User: What surface does this antibody Fv cover on its target, a DUF559 domain-containing protein from Alphaproteobacteria?

Target sequence: MPPIQTIRRARKLRRIMTPPEVILWQHLRRSPMGLKFRRQHPIGPYVLDFYRPSAKTGIEIDGAVNDMGENPEHDLHRNAWLCEHGIAIIRIPAREVLRTPETAVAALVSTCQR

Starting design: VH: QVQLQESGPGLVKPSETLSLTCTVSGFSISSYDLHWVRQAPGKGLEWLGVIEDEDRTSYNTPFTSRLTISVDTSKNQFSLKLSSVTAADTAVYYCARSNSSDFDHWGQGTLVTVSS VL: EIVLTQSPDFQSVTPKEKVTITCRASQSGQVLLHWYQQKPDQSPKLLIKHVEYLESGIPSRFSGSGSGTDFTLTINSLEAEDAATYYCQQSLSSPWTFGQGTKLEIK

Structure prediction before any mutation:
């Protein structure tokens, strides 16, 4: 169960999505191939762009406009925490979402169904 | 072939309800967000509202008290009702679907005139 | 609400000329921005999605660019059939909004 502060941050972040996040969510919210996703999901001390609860799998968009990965130490702790808690991450290039969103979604769905 | 087509009365009296139906083909109506957009004669495009999954609707601010968008999936149709119309509601009305965030397919448009 | 302001409102242009239309958003940042062409008595037609991505079937003389609050539609080497009204539209924030339109006419 995520802490209440993480839930509050996720609610705030859902008001300010990047264009690739908005685009991807327009497809994911319709449960493609029956797969259920949540957006801006709080998990421990972190927030994932998208999350598939049934598979404990996060989905993150690489190269998003507000990529705050300028702190490598924080990224290492985040990845270690997620790995320790059994959370897998699928990464999708922002350019693919912007250029051909249907193709990007199809690839994500195919990965999720393996 | 994806197609949307508007239908309804072309003339509506002031204070009455404007009612339009959009019939779609070539796609499942439940799989896309469905919008109404209008254009007064000689003017620009104005977004009216959308109906999304689970019949969630969002309306442009001036229309929140007068506009109803609904869907009938068994008929592959969605509808617009705009109550208490005035001459300012005279426009060409378009139905459209959104692909991700853009309007990739539009109906041909139907002119509705509000006049005594 | 995000207001989109296009410039110019109207432009008379010569065939083969490069034409630039601008769209300015009232809020900075991440605007999902699209461009439409509307010829007289026709429905709007999607030209460019997500700022710069050309829709399938649209001639390569059309291009889009921009960031922040300023966005541009460019027509390289205008053709007579490009006489139309052009609209920008944002879908980042509800309500979705259109620019007021830019009408291009051939000299």
């Amino acid at each position: 169960m995520p802490p209440i502060q993480t839930i509050r941050r996720a609610r705030k972040l859902r008001r300010i999505m990047t264009p690739p996040e908005v685009i991807l969510w327009q497809h994911l919210r319709r449960s493609p191939m029956g797969l259920k996703f949540r957006r801006q999901h709080p998990i421990g001390p972190y927030v994932l762009d998208f999350y598939r609860p049934s598979a404990k799998t996060g989905i993150e968009i690489d190269g998003a406009v507000n990529d705050m990965g300028e702190n490598p130490e924080h990224d290492l702790h985040r990845n270690a925490w997620l790995c320790e808690h059994g959370i897998a991450i699928i990464r999708i290039p922002a350019r693919e979402v912007l250029r051909t969103p249907e193709t990007a979604v199809a690839a994500l769905v195919s990965t999720c169904q393996r | 072939q994806v197609q949307l087509q508007e239908s309804g009365p072309g003339l509506v009296k002031p204070s009455e309800t404007l009612s339009l139906t959009c019939t779609v083909s070539g796609f499942s109506i439940s799989s896309y967000d469905l919008h109404w957009v209008r254009q007064a004669p000689g003017k620009g495009l104005e977004w009216l509202g959308v109906i999304e999954d689970e019949d969630r609707t969002s309306y442009n601010t001036p229309f929140t008290s007068r506009l109803t968008i609904s869907v009938d999936t068994s008929k592959n149709q969605f509808s617009l009702k705009l109550s208490s119309v005035t001459a300012a509601d005279t426009a060409v009305y378009y139905c459209a679907r959104s692909n991700s965030s853009d309007f990739d397919h539009w109906g041909q448009g139907t002119l509705v005139t509000v006049s005594s | 609400e995000i207001v989109l302001t296009q410039s110019p409102d109207f432009q008379s242009v010569t065939p083969k000329e490069k034409v630039t239309i601008t769209c300015r958003a009232s809020q900075s940042g991440q605007v999902l921005l699209h461009w439409y062409q509307q010829k007289p008595d026709q429905s709007p037609k999607l030209l460019i999605k997500h700022v710069e991505y050309l829709e399938s079937g649209i001639p390569s003389r059309f291009s889009g660019s921009g960031s922040g609050t300023d966005f541009t539609l460019t027509i390289n080497s205008l053709e007579a059939e490009d006489a139309a009204t052009y609209y920008c539209q944002q879908s980042l924030s509800s309500p979705w909004t259109f620019g007021q339109g830019t009408k291009l006419e051939i000299k």

Advisor: It covers a mostly helical surface. The heavy chain (HC) meets target Arg29, Arg30, Glu102 and Ile23, while the light chain (LC) lies over target Pro19, Val22, Ile23, Leu98 and Arg99. All structures here are computed, and outcomes come from scoring their interfaces, not from measurement. Numbering is sequential along each chain.

User: What does HC E52Q/LC Q30M do?

Advisor: HC Glu52, in CDR-H2, only grazes target Arg29 and Arg30, and LC Gln30, in CDR-L1, rests against target Pro19. The variant ranks worse, so the start remains the running best. Its placement on the target is uncertain. Losing a negative charge near arginines may hurt, but either mutation could be responsible.

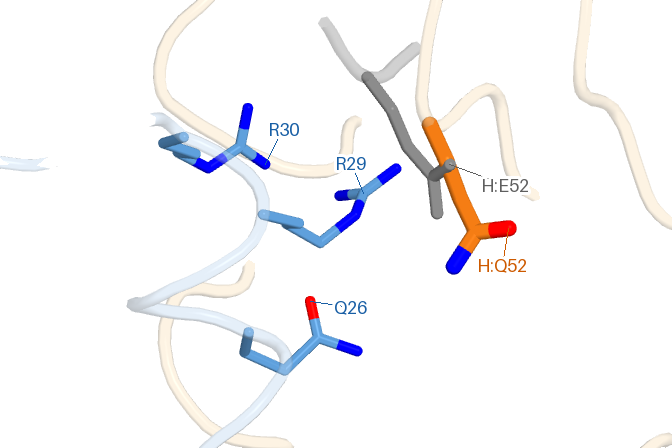
HC E52Q is shown near target Gln26, Arg29 and Arg30, with the old side chain gray, the new one orange and target residues blue. Only one of the repeated predictions is pictured each time, with dashes for its possible hydrogen bonds; a bond that most other predictions lack is treated as absent in the text.

User: How about HC N99P/LC Y53F?

Advisor: HC Asn99, in CDR-H3, touches and hydrogen-bonds to target Glu102. LC Tyr53, in CDR-L2, lies against target Leu98 and Arg99. Predicted binding is improved, and both mutations are carried forward. Pro99 only brushes target Gln26, His27 and Glu102, while Phe53 keeps the tyrosine's partners and adds target Arg95. HC Glu52 also gains a salt bridge to target Arg29. A stiffer loop or broader ring contact could explain the gain, though neither is isolated.

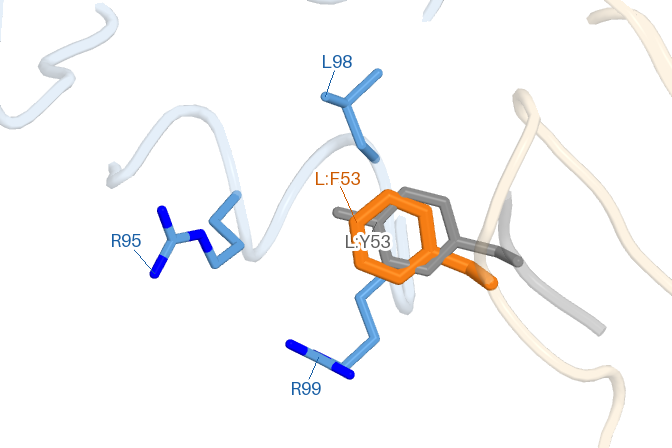
LC Y53F is shown with target Arg95, Leu98 and Arg99.

User: What happens with LC Q30F?

Advisor: LC Gln30 sits against target Pro19. The mutation is predicted to be harmful and is dropped. Although aromatic rings often stack well on proline, this one finds no lasting contact, so it probably gives up the glutamine's packing for nothing.

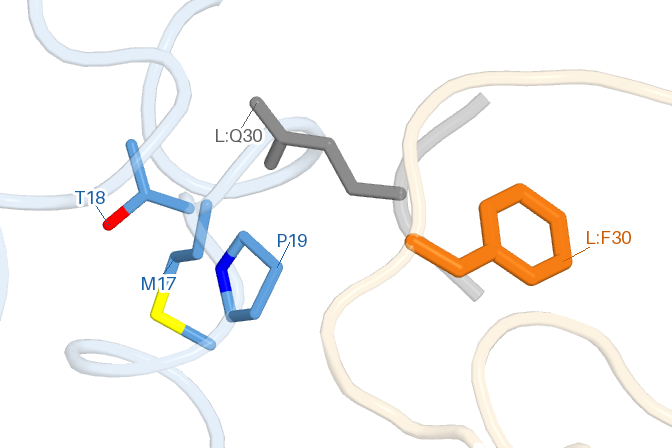
LC Q30F is shown near target Met17, Thr18 and Pro19.

User: And HC E52K?

Advisor: In the running best, HC Glu52 forms a salt bridge with target Arg29. The variant ranks far worse and is discarded. No reliable complex emerges, but the likely cause is charge reversal, which turns attraction to the arginine into repulsion.

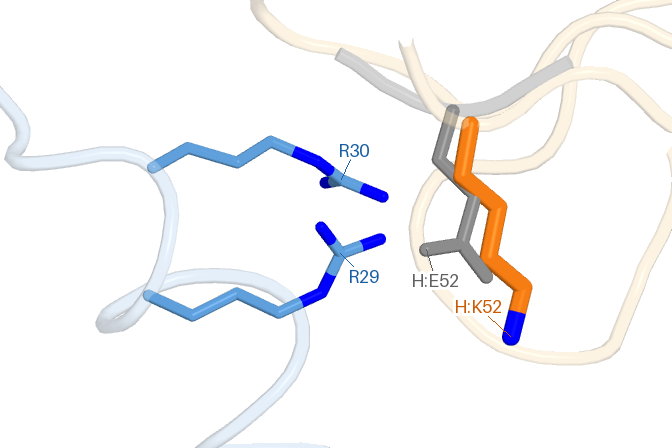
HC E52K is shown beside target Arg29 and Arg30.

User: How does LC F53M fare?

Advisor: The LC Phe53 ring lies across target Arg95, Leu98 and Arg99. With methionine, the Fv is predicted to bind far more weakly, so phenylalanine stays. The new contacts cannot be assigned with confidence. A flat, rigid ring may cover the leucine and the arginines' carbon chains in a way that a flexible side chain cannot, even a hydrophobic one.

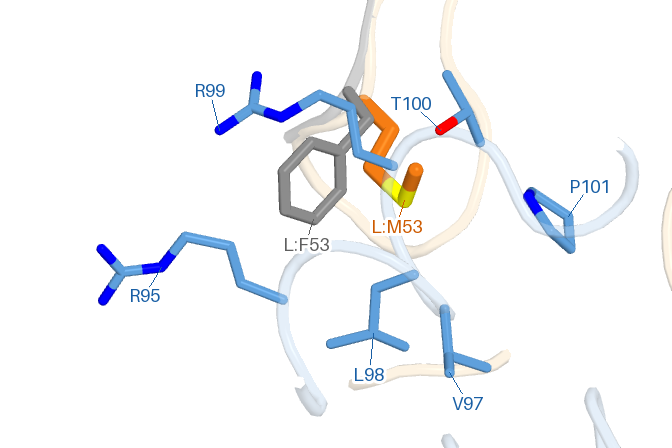
LC F53M is laid onto the earlier design's pose, near target Arg95, Leu98 and Arg99.

User: What about HC S101Y?

Advisor: HC Ser101, in CDR-H3, makes only glancing contact with target Ile23. This variant is far superior by the score and becomes the running best. Tyr101 presses against target Val22, Ile23 and Gln26. HC Tyr32 gains a hydrogen bond to target Glu102, and HC Asp33 now touches and hydrogen-bonds to target Gln26, while HC Ser100 loses its packing there. The ring probably fills space that serine leaves empty, covering nonpolar surface and settling its neighbours.

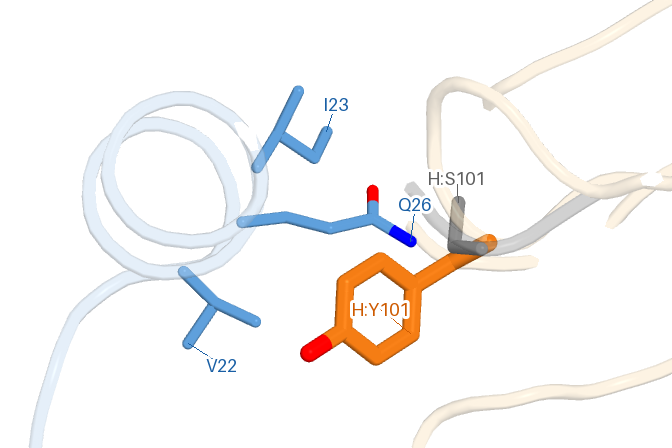
HC S101Y is shown with target Val22, Ile23 and Gln26.

User: What does HC S98D change?

Advisor: HC Ser98, in CDR-H3, has a backbone hydrogen bond with target Gln26. The variant is predicted to bind more tightly, and the mutation is kept. Asp98 hydrogen-bonds to Gln26 through its side chain, while HC Asp33 loses its packing against that residue. The carboxylate may simply be a better partner for the glutamine's amide.

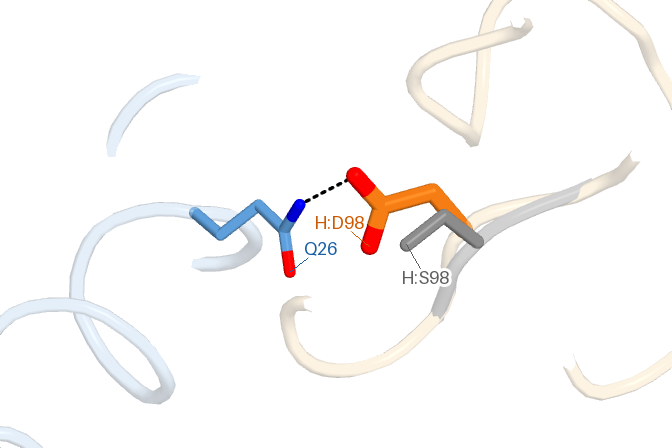
HC S98D is shown beside target Gln26.

User: And HC D33S/E52D?

Advisor: HC Asp33, in CDR-H1, hydrogen-bonds to target Gln26 and forms salt bridges with target Arg29 and Arg30. HC Glu52 lies against Arg29, pairs with its charge, and has a backbone hydrogen bond with Arg30. Predicted binding is reduced, so neither mutation is kept.

Ser33 scarcely reaches Gln26, and Asp52 scarcely reaches Arg29. HC Asp53 and Glu54 pick up salt bridges in this arginine patch, but HC Tyr32 and Arg97 lose contacts. The neighbouring acids apparently fail to compensate, suggesting that the placement of charge matters.

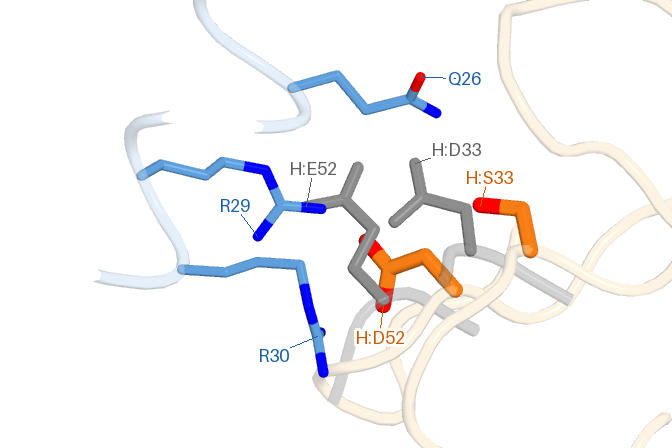
HC D33S/E52D is shown with target Gln26, Arg29 and Arg30.

User: What comes of HC D33L/LC F53M?

Advisor: HC Asp33 engages target Gln26, Arg29 and Arg30, and LC Phe53 covers target Arg95, Leu98 and Arg99. The pair is far inferior by the score and is set aside. Its binding geometry is unresolved. Leucine cannot replace the aspartate's polar bonds, but F53M is already very damaging alone in an earlier design, so leucine's share is unknown.

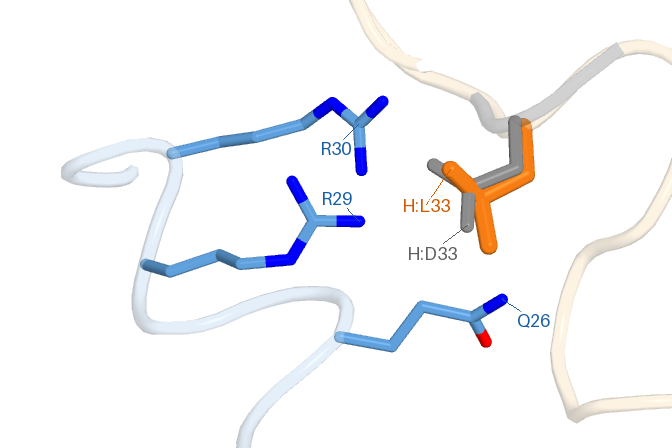
HC D33L is laid onto the earlier design's pose, near target Gln26, Arg29 and Arg30.

User: How does HC S58N do?

Advisor: HC Ser58, in CDR-H2, has no persistent contact with the target. Predicted binding is essentially unchanged, and serine stays. Asparagine finds no partner either, which probably explains the indifference.

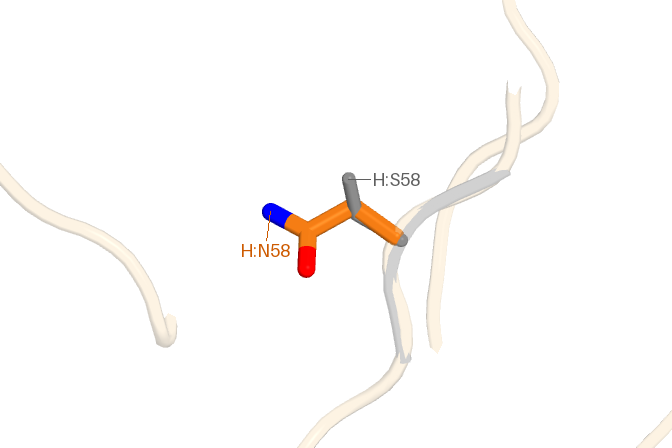
HC S58N is shown with the old binder laid onto the new pose and no target residue close enough to draw.

User: What about HC I29V?

Advisor: HC Ile29, in CDR-H1, does not steadily touch the target. The variant ranks about the same and is not adopted. Valine also stays out of contact, and the loop seems to tolerate a slightly smaller branched side chain.

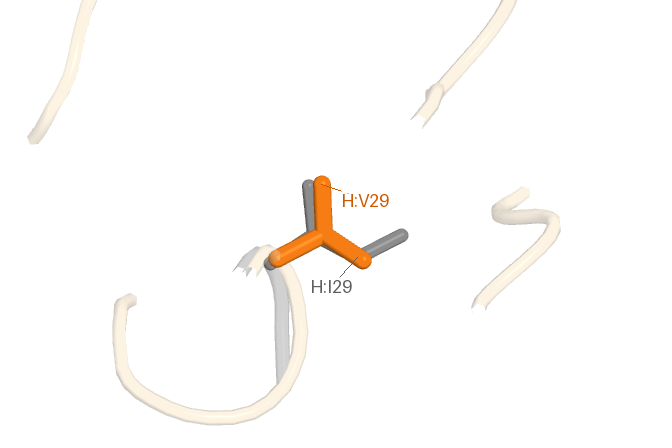
HC I29V is shown, with no target residue near enough to draw.

User: What does HC S30I/S100I do?

Advisor: HC Ser30, in CDR-H1, has a backbone hydrogen bond with target Arg30. HC Ser100, in CDR-H3, nestles against target Ile23 and Pro101 and has a backbone hydrogen bond with target Gln26. Predicted binding is greatly reduced, and both serines stay. The variant cannot be placed reliably. A branched side chain may crowd position 100, though the two effects are not separated.

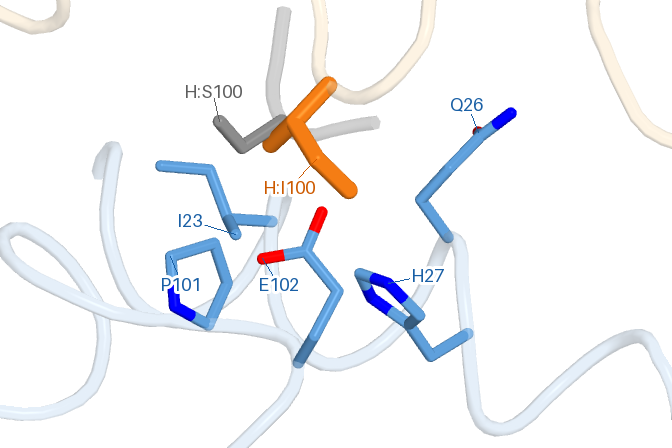
HC S100I is shown among target Ile23, Gln26, His27, Pro101 and Glu102.

User: And HC P99Y?

Advisor: HC Pro99 now rests on target Glu102 and has a backbone hydrogen bond with target His27. The variant ranks worse, so proline remains. Tyr99 keeps those contacts and adds packing with target His27 and Pro101. However, HC Tyr32 loses its hold on Glu102, and HC Glu52 its packing against target Arg29. The larger residue seems to gain local contact at its neighbours' expense.

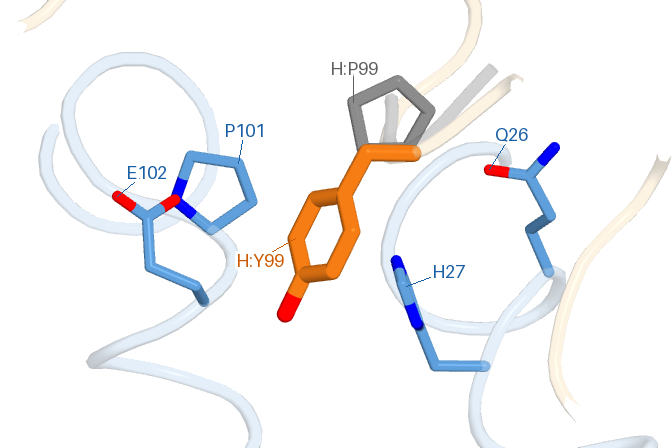
HC P99Y is shown with target Gln26, His27, Pro101 and Glu102.

User: How does HC S30K fare?

Advisor: HC Ser30 meets target Arg30 through a backbone hydrogen bond. The mutation is predicted to be harmless, but brings no clear gain and is not kept. Lysine preserves the bond, and LC Leu32 gains contact with target Ile23. A backbone interaction plausibly depends little on the side chain.

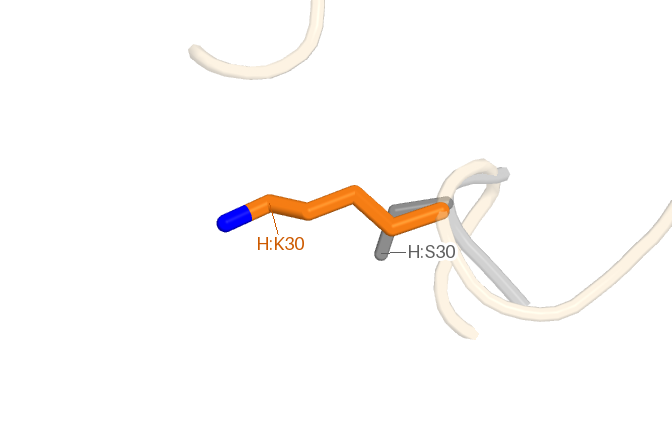
HC S30K is shown, with no target residue close enough to draw.

User: What happens with HC S100M/LC E52G?

Advisor: HC Ser100 sits among target Ile23, Gln26 and Pro101, while LC Glu52, in CDR-L2, forms a salt bridge with target Arg95. The variant is predicted to bind much more weakly and is dropped. There is no trustworthy model of its contacts. Glycine cannot form the salt bridge and methionine may be too large, so either or both could be the cause.

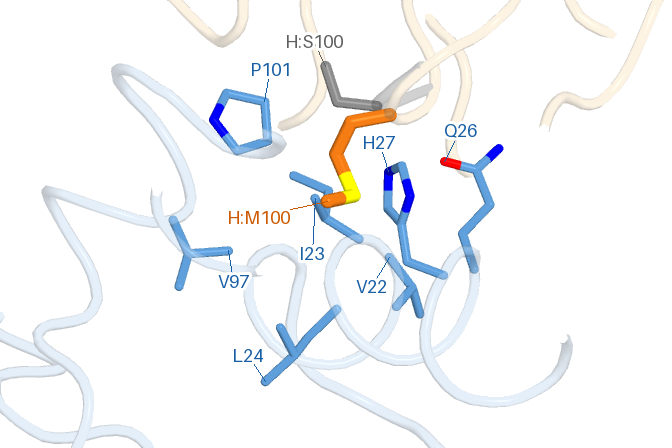
HC S100M is laid onto the earlier design's pose, near target Ile23, Gln26, His27 and Pro101.

User: What about HC S31N?

Advisor: HC Ser31, in CDR-H1, now only skims target Arg30. The two designs are about level by the score, so the running best stands. Asn31 is just as marginal, which may be why little changes. Elsewhere, LC Leu32 gains contact with target Ile23, and LC Gln30 loses it with target Pro19.

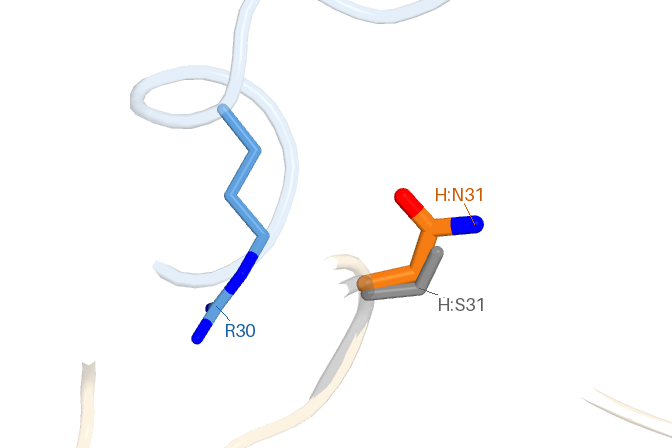
HC S31N is shown near target Arg30.

User: What does HC Y32G/LC F53W do?

Advisor: HC Tyr32, in CDR-H1, touches and hydrogen-bonds to target Glu102 and has a backbone hydrogen bond with target Arg30. LC Phe53 lies on target Arg95, Leu98 and Arg99. The combination is predicted to be very harmful and is rejected.

Trp53 keeps the same partners, but Gly32 retains only a faint contact with Arg30. CDR-H3 gains hydrogen bonds to target Gln26 and His27, while HC Glu52 and Pro99 lose packing. Removing the tyrosine looks the likelier cause, although a cost from tryptophan cannot be excluded.

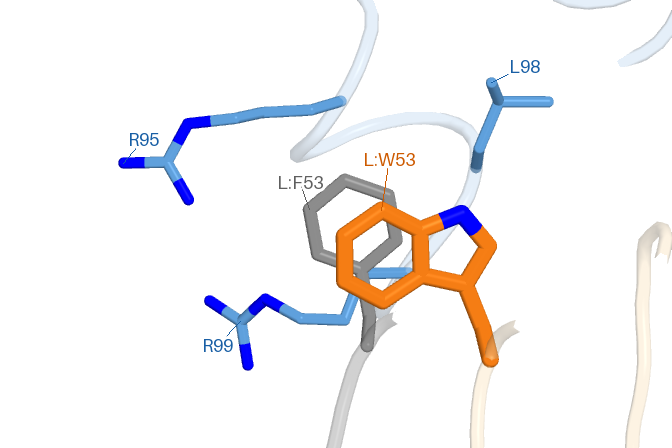
LC F53W is shown with target Arg95, Leu98 and Arg99.

User: How about HC R97N/LC L32M?

Advisor: HC Arg97, in CDR-H3, forms a salt bridge with target Glu102, and LC Leu32, in CDR-L1, touches target Pro19. The variant is inferior by the score and is not kept. Met32 reaches target Pro19, Val22 and Ile23, but Asn97 has no stable partner, HC Glu52 loses its salt bridge and packing with target Arg29, and HC Tyr32 loses packing with Glu102. The lost charge pairs probably outweigh any added nonpolar contact.

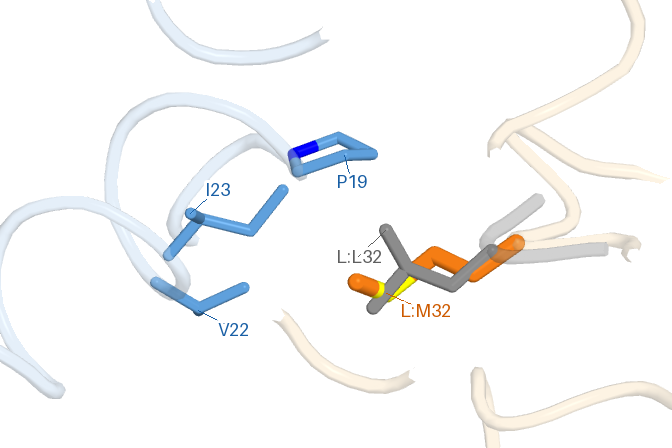
LC L32M is shown with target Pro19, Val22 and Ile23.

User: Which design is best overall?

Advisor: It carries HC S98D/N99P/S101Y and LC Y53F. It ranks far better than the start, and its interface is confidently predicted.

Final design: VH: QVQLQESGPGLVKPSETLSLTCTVSGFSISSYDLHWVRQAPGKGLEWLGVIEDEDRTSYNTPFTSRLTISVDTSKNQFSLKLSSVTAADTAVYYCARDPSYDFDHWGQGTLVTVSS VL: EIVLTQSPDFQSVTPKEKVTITCRASQSGQVLLHWYQQKPDQSPKLLIKHVEFLESGIPSRFSGSGSGTDFTLTINSLEAEDAATYYCQQSLSSPWTFGQGTKLEIK

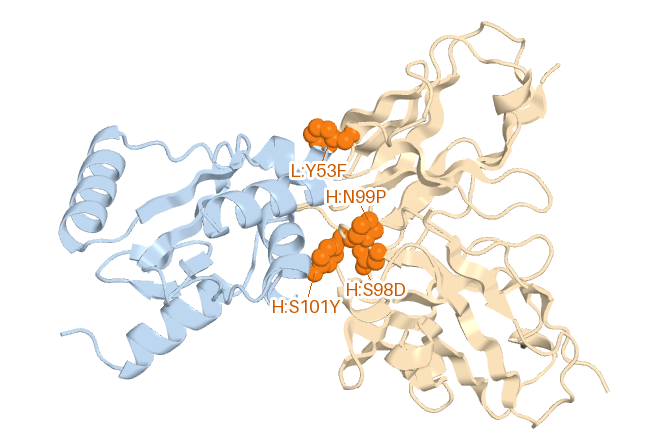
The whole final complex is shown with the target pale blue, the binder pale orange and the side chains that differ from the start as orange spheres.

User: What does this target want from a binder?

Advisor: The predictions favor aromatic rings on two patches: tyrosine at HC 101 over target Val22, Ile23 and Gln26, and phenylalanine at LC 53 across target Arg95, Leu98 and Arg99. They also favor well-placed acids, with HC Glu52 facing target Arg29 and HC Asp98 bonding to target Gln26. At HC 99, compact proline is preferred to tyrosine.

Paired mutations give less certain support for keeping HC Asp33 at target Arg29 and Arg30, HC Tyr32 and Arg97 at target Glu102, LC Glu52 at target Arg95, and a small residue at HC 100. HC positions 29, 30, 31 and 58 tolerate the single mutations tried, without benefit.

The predictions argue against a positive charge at HC 52, methionine at LC 53, phenylalanine at LC 30, and added bulk that gains contact by disturbing the surrounding polar bonds.